Designing a nanobody against a DUF3303 protein

The target is a DUF3303 domain-containing protein from Alphaproteobacteria.

Target sequence: MNVFFHGTISAGFEVLKTRIEDHMAGEMGKWVSEYRLADLGDGEVMCAMNVTDMESFGSLISSPEEAQWDIDNGAKYKSYMMEEMQDG

Starting nanobody, numbered sequentially rather than by an antibody scheme: DVQLVESGGGSVQAGGSLRLSCAASGKLSSNYVVGWFRQAPGKEREGVAAGIVLFGGFYYADSVKGRFTVSLDNAENTVYLQMNSLKPEDTALYYCAAWEGGDDYDFDDGNADYWGQGTQVTVSS

All structures and binding effects here are inferred by computation, not observed in experiments.

Trial 1. What does the replacement Tyr59→Ile in the binder's CDR2 do?

Result: The predicted effect is strongly negative. Tyr59 lies against target Ser62, Ser63 and Pro64, and with isoleucine the binder can no longer be placed reliably. A short, branched side chain probably cannot cover this stretch as a flat ring does. The starting design remains the incumbent, the best design so far.

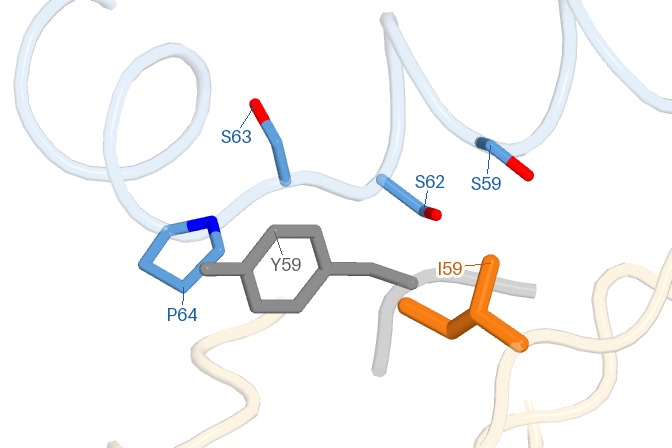
Tyr59→Ile beside target Ser59, Ser62, Ser63 and Pro64, with the old side chain gray, the new one orange and target residues blue. In every panel, a dashed line is a polar contact in that particular model; only those that persist from model to model count as bonds in the text.

Trial 2. How does Val33→Arg in CDR1 compare with the incumbent?

Result: The predicted effect is neutral. Valine makes no steady contact, whereas the longer arginine hydrogen-bonds to target Ser62. However, the backbone of binder Ile52 loses its bond to that same serine, so gain and loss may cancel. The replacement is not kept.

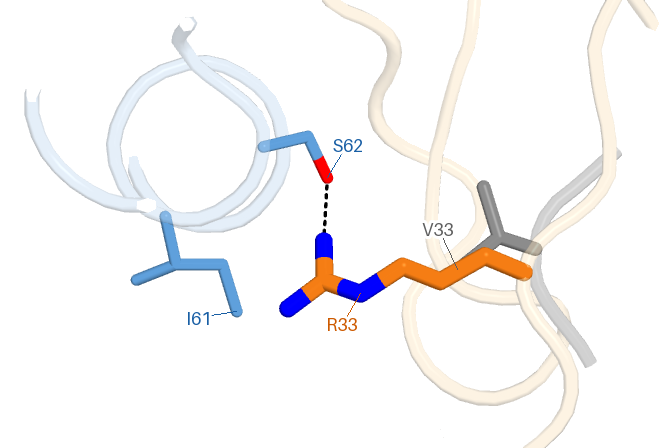
Val33→Arg near target Ile61 and Ser62.

Trial 3. What follows from pairing Phe55→His in CDR2 with Tyr105→Leu in CDR3?

Result: The pair has a strongly negative predicted effect. Phe55 sits in a hydrophobic patch formed by target Val3, Phe5, Met54, Phe57, Ile61 and Met81, along with Ser79. Tyr105 touches target Ser62 and Ala67 and hydrogen-bonds to the Ser62 backbone. The variant yields no dependable complex. Histidine is more polar than phenylalanine and leucine lacks a hydroxyl, so either could be responsible.

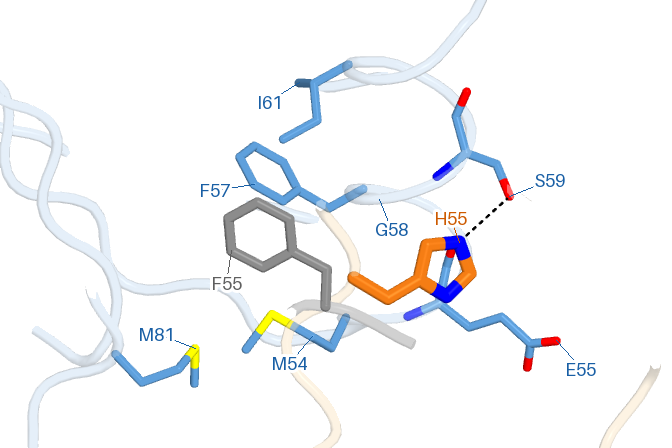
Phe55→His among target Met54, Phe57, Ile61 and Met81.

Trial 4. What if the same binder positions receive Phe55→Met and Tyr105→Asn?

Result: Again the predicted effect is strongly negative, and the binder's placement is uncertain. Methionine preserves hydrophobic character but trades a rigid ring for a flexible chain. Asparagine can hydrogen-bond, yet may be too short to reach the backbone of target Ser62. Their costs cannot be separated, and both are discarded.

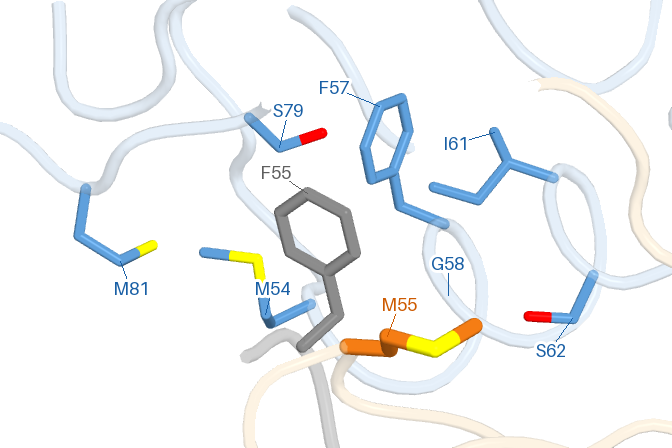
Phe55→Met, laid onto the earlier design's pose, near target Met54, Phe57, Ile61 and Met81.

Trial 5. How does the binder respond to Phe107→Leu in CDR3?

Result: The predicted effect is negative. Phe107 rests on target Pro64, and the leucine variant has no trustworthy binding geometry. Aromatic faces often pair well with proline rings, which suggests that hydrophobicity alone is insufficient here. Phe107 stays.

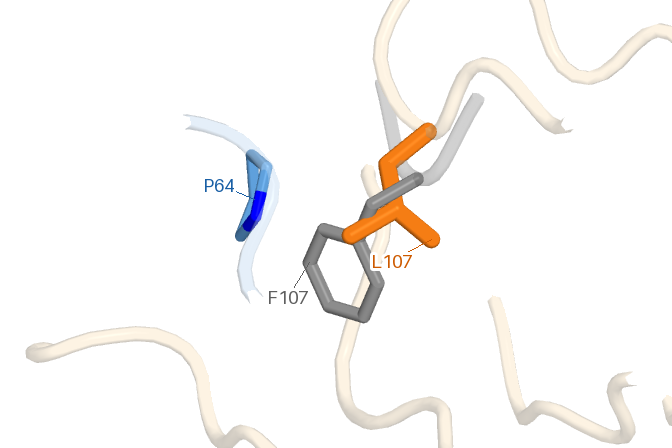
Phe107→Leu next to target Pro64.

Trial 6. What happens when Val33→Arg in CDR1 accompanies Asp104→Tyr in CDR3?

Result: Together they have a positive predicted effect. Neither original residue steadily touches the target. Tyr104 now lies against target Asp70, Ile71, Gly74 and Lys76, while Arg33 bonds to target Ser62. Binder Asn31 gains packing against target Lys78 and Ser79, although binder Ile52 loses its bond to Ser62 and binder Asp103 leaves Lys76.

Because Arg33 alone is neutral, the added tyrosine surface is the likely source of the gain, though it may depend on the arginine. Both replacements enter the incumbent.

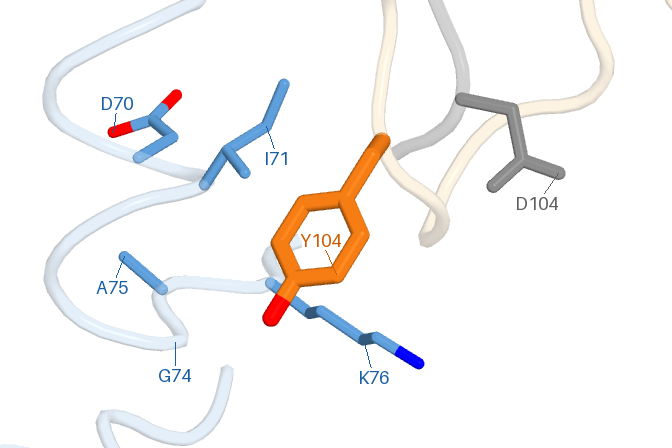
Asp104→Tyr beside target Asp70, Ile71, Gly74 and Lys76.

Trial 7. What does Tyr104→Arg in CDR3 do to this incumbent?

Result: A large negative effect is predicted. Arginine retains none of the tyrosine's steady contacts, and binder Asn31 loses its packing against target Lys78 and Ser79. Although target Asp70 offers an opposite charge, Lys76 offers a like one. With neither aspartate nor arginine settling here, the site seems to prefer an uncharged ring, and Tyr104 stays.

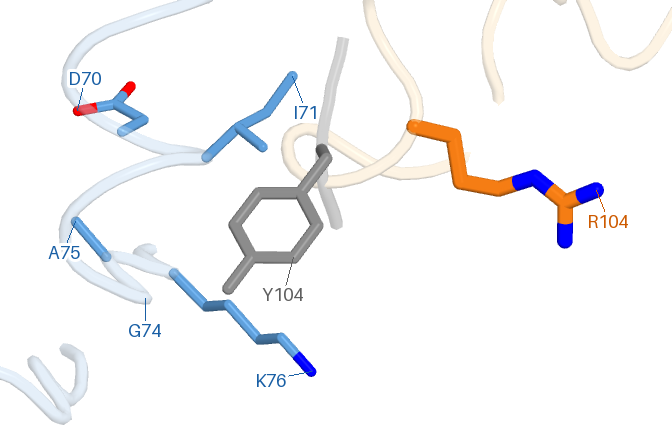
Tyr104→Arg with target Asp70, Ile71, Gly74 and Lys76.

Trial 8. How do Tyr59→Val in CDR2 and Tyr105→Leu in CDR3 fare together?

Result: Their predicted effect is strongly negative. The tyrosines cover the target around Ser62, Pro64 and Ala67, and without them no convincing complex emerges. Smaller aliphatic side chains plausibly give up both ring packing and the hydrogen bond from position 105. This agrees with trial 1, but does not reveal each replacement's share.

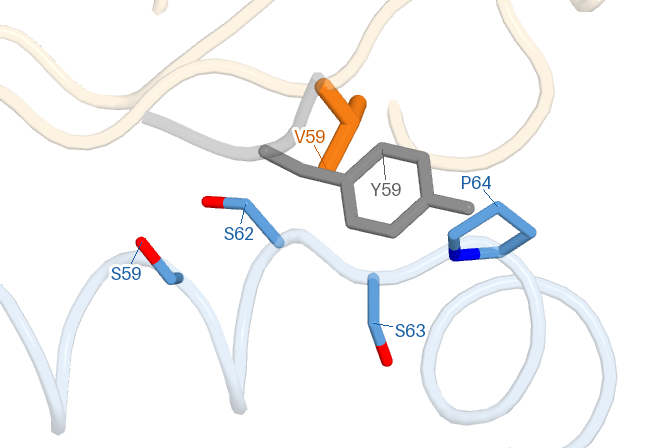
Tyr59→Val near target Ser59, Ser62, Ser63 and Pro64.

Trial 9. What is the effect of Tyr105→Trp in CDR3?

Result: It is predicted to be strongly negative. Tryptophan still touches target Ser62 but loses the backbone hydrogen bond and the Ala67 contact. Binder Tyr104 also loses target Gly74, and binder Asn31 its packing against target Ser79. Aromatic character alone appears insufficient, and tyrosine's size and terminal hydroxyl may both matter. Tyr105 is retained.

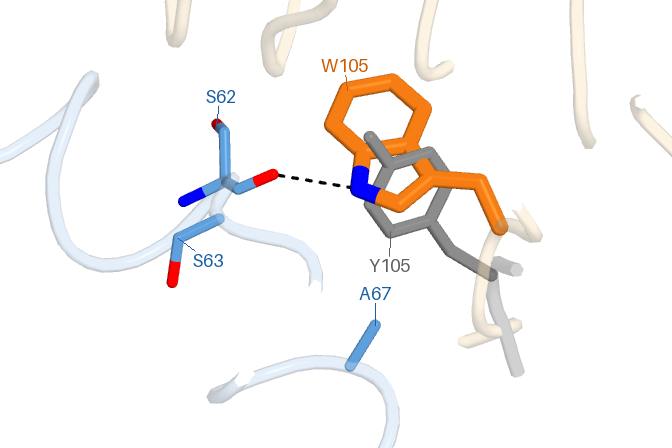
Tyr105→Trp beside target Ser62, Ser63 and Ala67.

Trial 10. What comes of Asp106→Ser in CDR3?

Result: The predicted effect is strongly negative. Asp106 only grazes target Ile71, yet the serine variant cannot be positioned with confidence. So light a contact does not explain the outcome. The aspartate might help shape the loop that presents the binder's neighboring aromatic residues, and it stays.

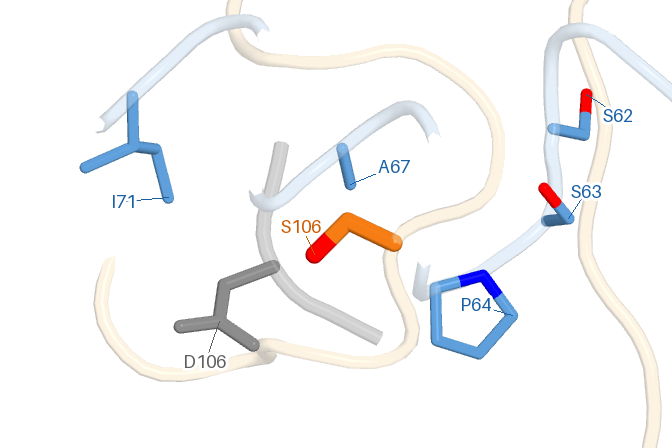
Asp106→Ser, laid onto the earlier design's pose, near target Pro64, Ala67 and Ile71.

Trial 11. How does Asp109→Gly, farther along CDR3, compare?

Result: This replacement has a positive predicted effect and joins the incumbent. Neither residue makes steady contact with the target, so the contacts offer no explanation. Glycine removes a negative charge and permits more backbone angles, either of which might help the loop settle.

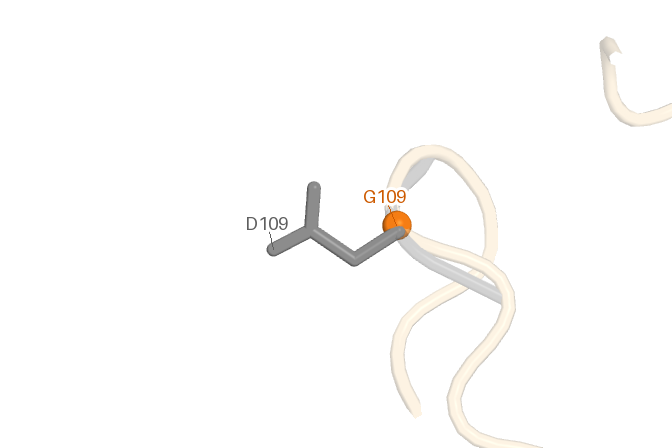
Asp109→Gly, with no target residue close enough to be drawn.

Trial 12. What happens with Tyr59→Leu in CDR2 plus Tyr104→Phe in CDR3?

Result: The predicted effect is strongly negative, with no reliable arrangement of the two proteins. Leucine removes the ring that covers target Ser62 to Pro64, while phenylalanine removes only a hydroxyl from the ring beside target Asp70 and Lys76. Trial 1 makes binder position 59 a reasonable suspect, but the value of the Tyr104 hydroxyl remains unresolved. Both tyrosines stay.

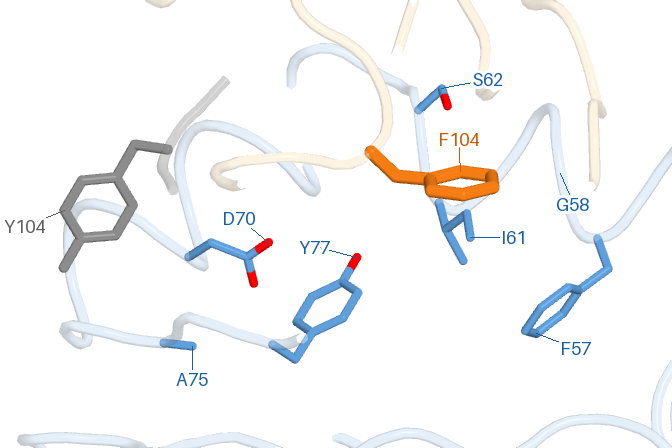
Tyr104→Phe, laid onto the earlier design's pose, with target Phe57, Ile61, Asp70 and Tyr77.

Trial 13. What does Tyr105→Thr in CDR3 bring?

Result: It brings a strongly negative predicted effect. Threonine touches target Ile71 instead of Ser62 and Ala67, and the backbone hydrogen bond disappears. Neighboring binder Tyr104 loses target Asp70, Ile71 and Gly74. A hydroxyl on so short a side chain apparently cannot stand in for tyrosine's, and, as with tryptophan, the disturbance extends to the adjacent ring.

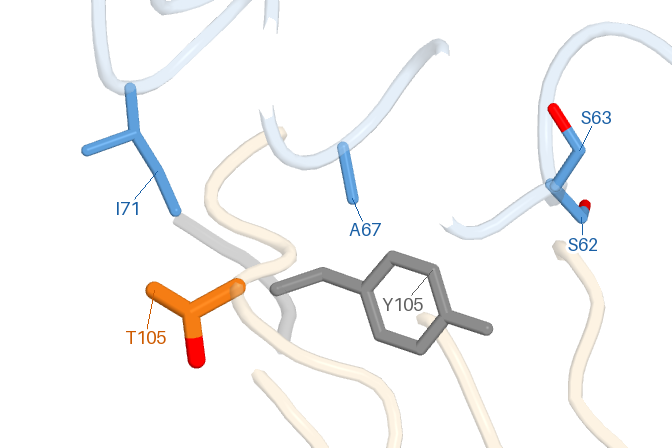
Tyr105→Thr near target Ser62, Ser63, Ala67 and Ile71.

Trial 14. How does the design fare with Phe58→His in CDR2?

Result: A strongly negative effect is predicted. Binder Phe58 hydrogen-bonds through its backbone to target Ser59, and the histidine variant has no well-defined binding position. Histidine has the same backbone, so that bond alone does not explain the loss. The phenyl ring may support the conformation of CDR2, and it is retained.

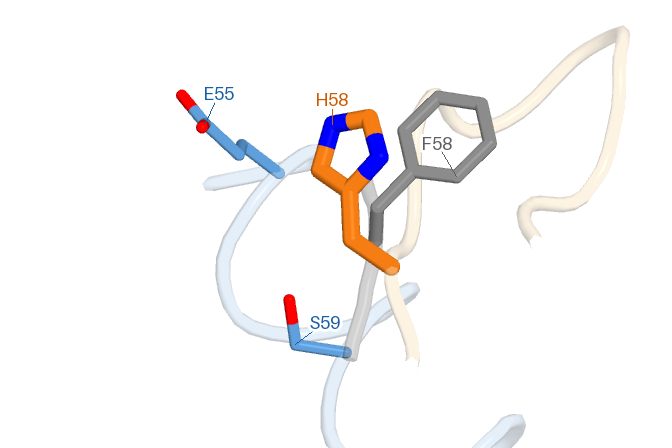
Phe58→His beside target Glu55 and Ser59.

Trial 15. What follows from Ser29→Leu in CDR1?

Result: The predicted effect is positive, and Leu29 is carried forward. Neither serine nor leucine steadily touches the target. Meanwhile, binder Asn31 loses its packing against target Lys78 and Ser79 and its hydrogen bond to the Ser79 backbone. These losses do not account for an improvement. Leucine may favor a different CDR1 shape in which those contacts are dispensable.

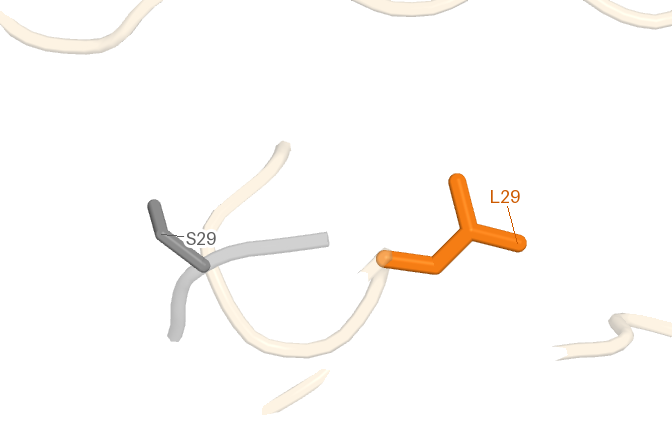
Ser29→Leu, with the old binder laid onto the new pose and no target residue near enough to draw.

Trial 16. What does Val53→Ala in CDR2 change?

Result: The predicted effect is essentially nil. Neither side chain has a steady target contact, so trimming the valine probably costs little at the interface, despite its proximity in sequence to binder Phe55. The incumbent keeps Val53.

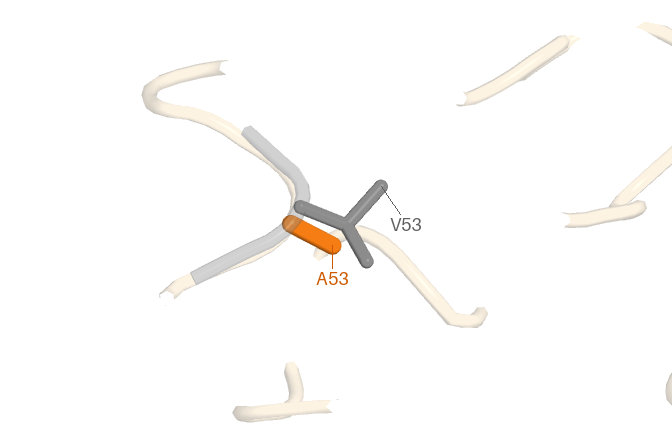
Val53→Ala, with no target residue within drawing distance.

Trial 17. What is the effect of Phe55→Asn in CDR2?

Result: The predicted effect is negative. Asparagine retains contact with target Met54 but loses Val3, Phe5, Phe57, Ile61, Ser79 and Met81. A small polar amide presumably fills this hydrophobic patch poorly, and Phe55 stays. The penalty is milder than in trials 3 and 4, hinting that the loss of binder Tyr105 contributes there, although those variants use other residues at position 55 and an earlier incumbent.

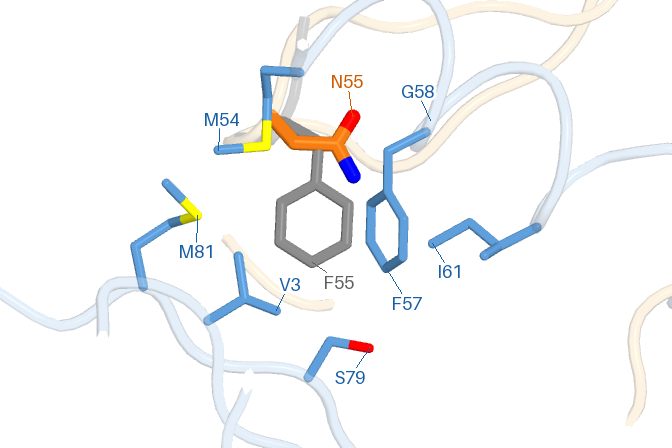
Phe55→Asn among target Val3, Met54, Phe57, Ile61, Ser79 and Met81.

The best design overall carries Ser29→Leu, Val33→Arg, Asp104→Tyr and Asp109→Gly, and their combined predicted effect relative to the start is strongly positive.

Final sequence: DVQLVESGGGSVQAGGSLRLSCAASGKLLSNYRVGWFRQAPGKEREGVAAGIVLFGGFYYADSVKGRFTVSLDNAENTVYLQMNSLKPEDTALYYCAAWEGGDYYDFDGGNADYWGQGTQVTVSS

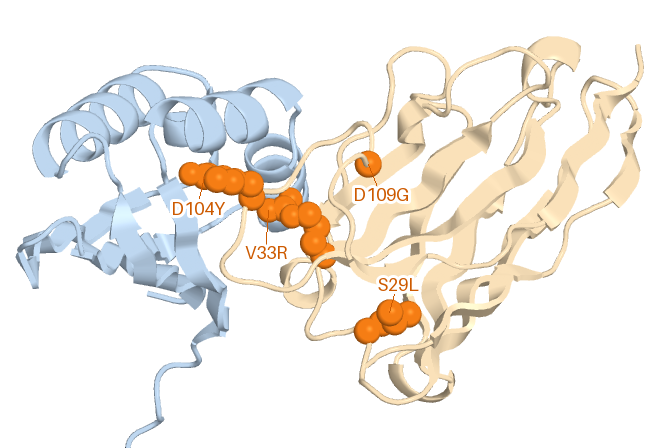
The final complex, with the target pale blue, the binder pale orange and side chains that differ from the start as orange spheres.

Against this target, the predictions favor an interface carried by aromatic residues in CDR2 and CDR3. Binder position 55 suits phenylalanine, which fills the hydrophobic patch around target Phe57, Ile61 and Met81. Binder Tyr59 and Phe107 supply rings against target Pro64. Position 105 favors tyrosine, which both touches target Ala67 and bonds to the Ser62 backbone, and position 104 favors tyrosine over aspartate or arginine beside target Ile71 and Lys76.

Polar contacts complete the modelled interface. Binder Arg33 bonds to target Ser62, the backbone of binder Phe58 to target Ser59, and the backbone of binder Gly102 to that of target Tyr77, while binder Asp103 forms a salt bridge with target Lys76. Leucine at binder position 29 and glycine at 109 are also favored, perhaps through loop shape.

The predictions argue against aliphatic substitutes for the binder's rings at 59 and 107, a small polar residue at 55, charge at 104, and tryptophan or threonine at 105. They also favor preserving binder Phe58 and Asp106, whose importance exceeds what their contacts suggest.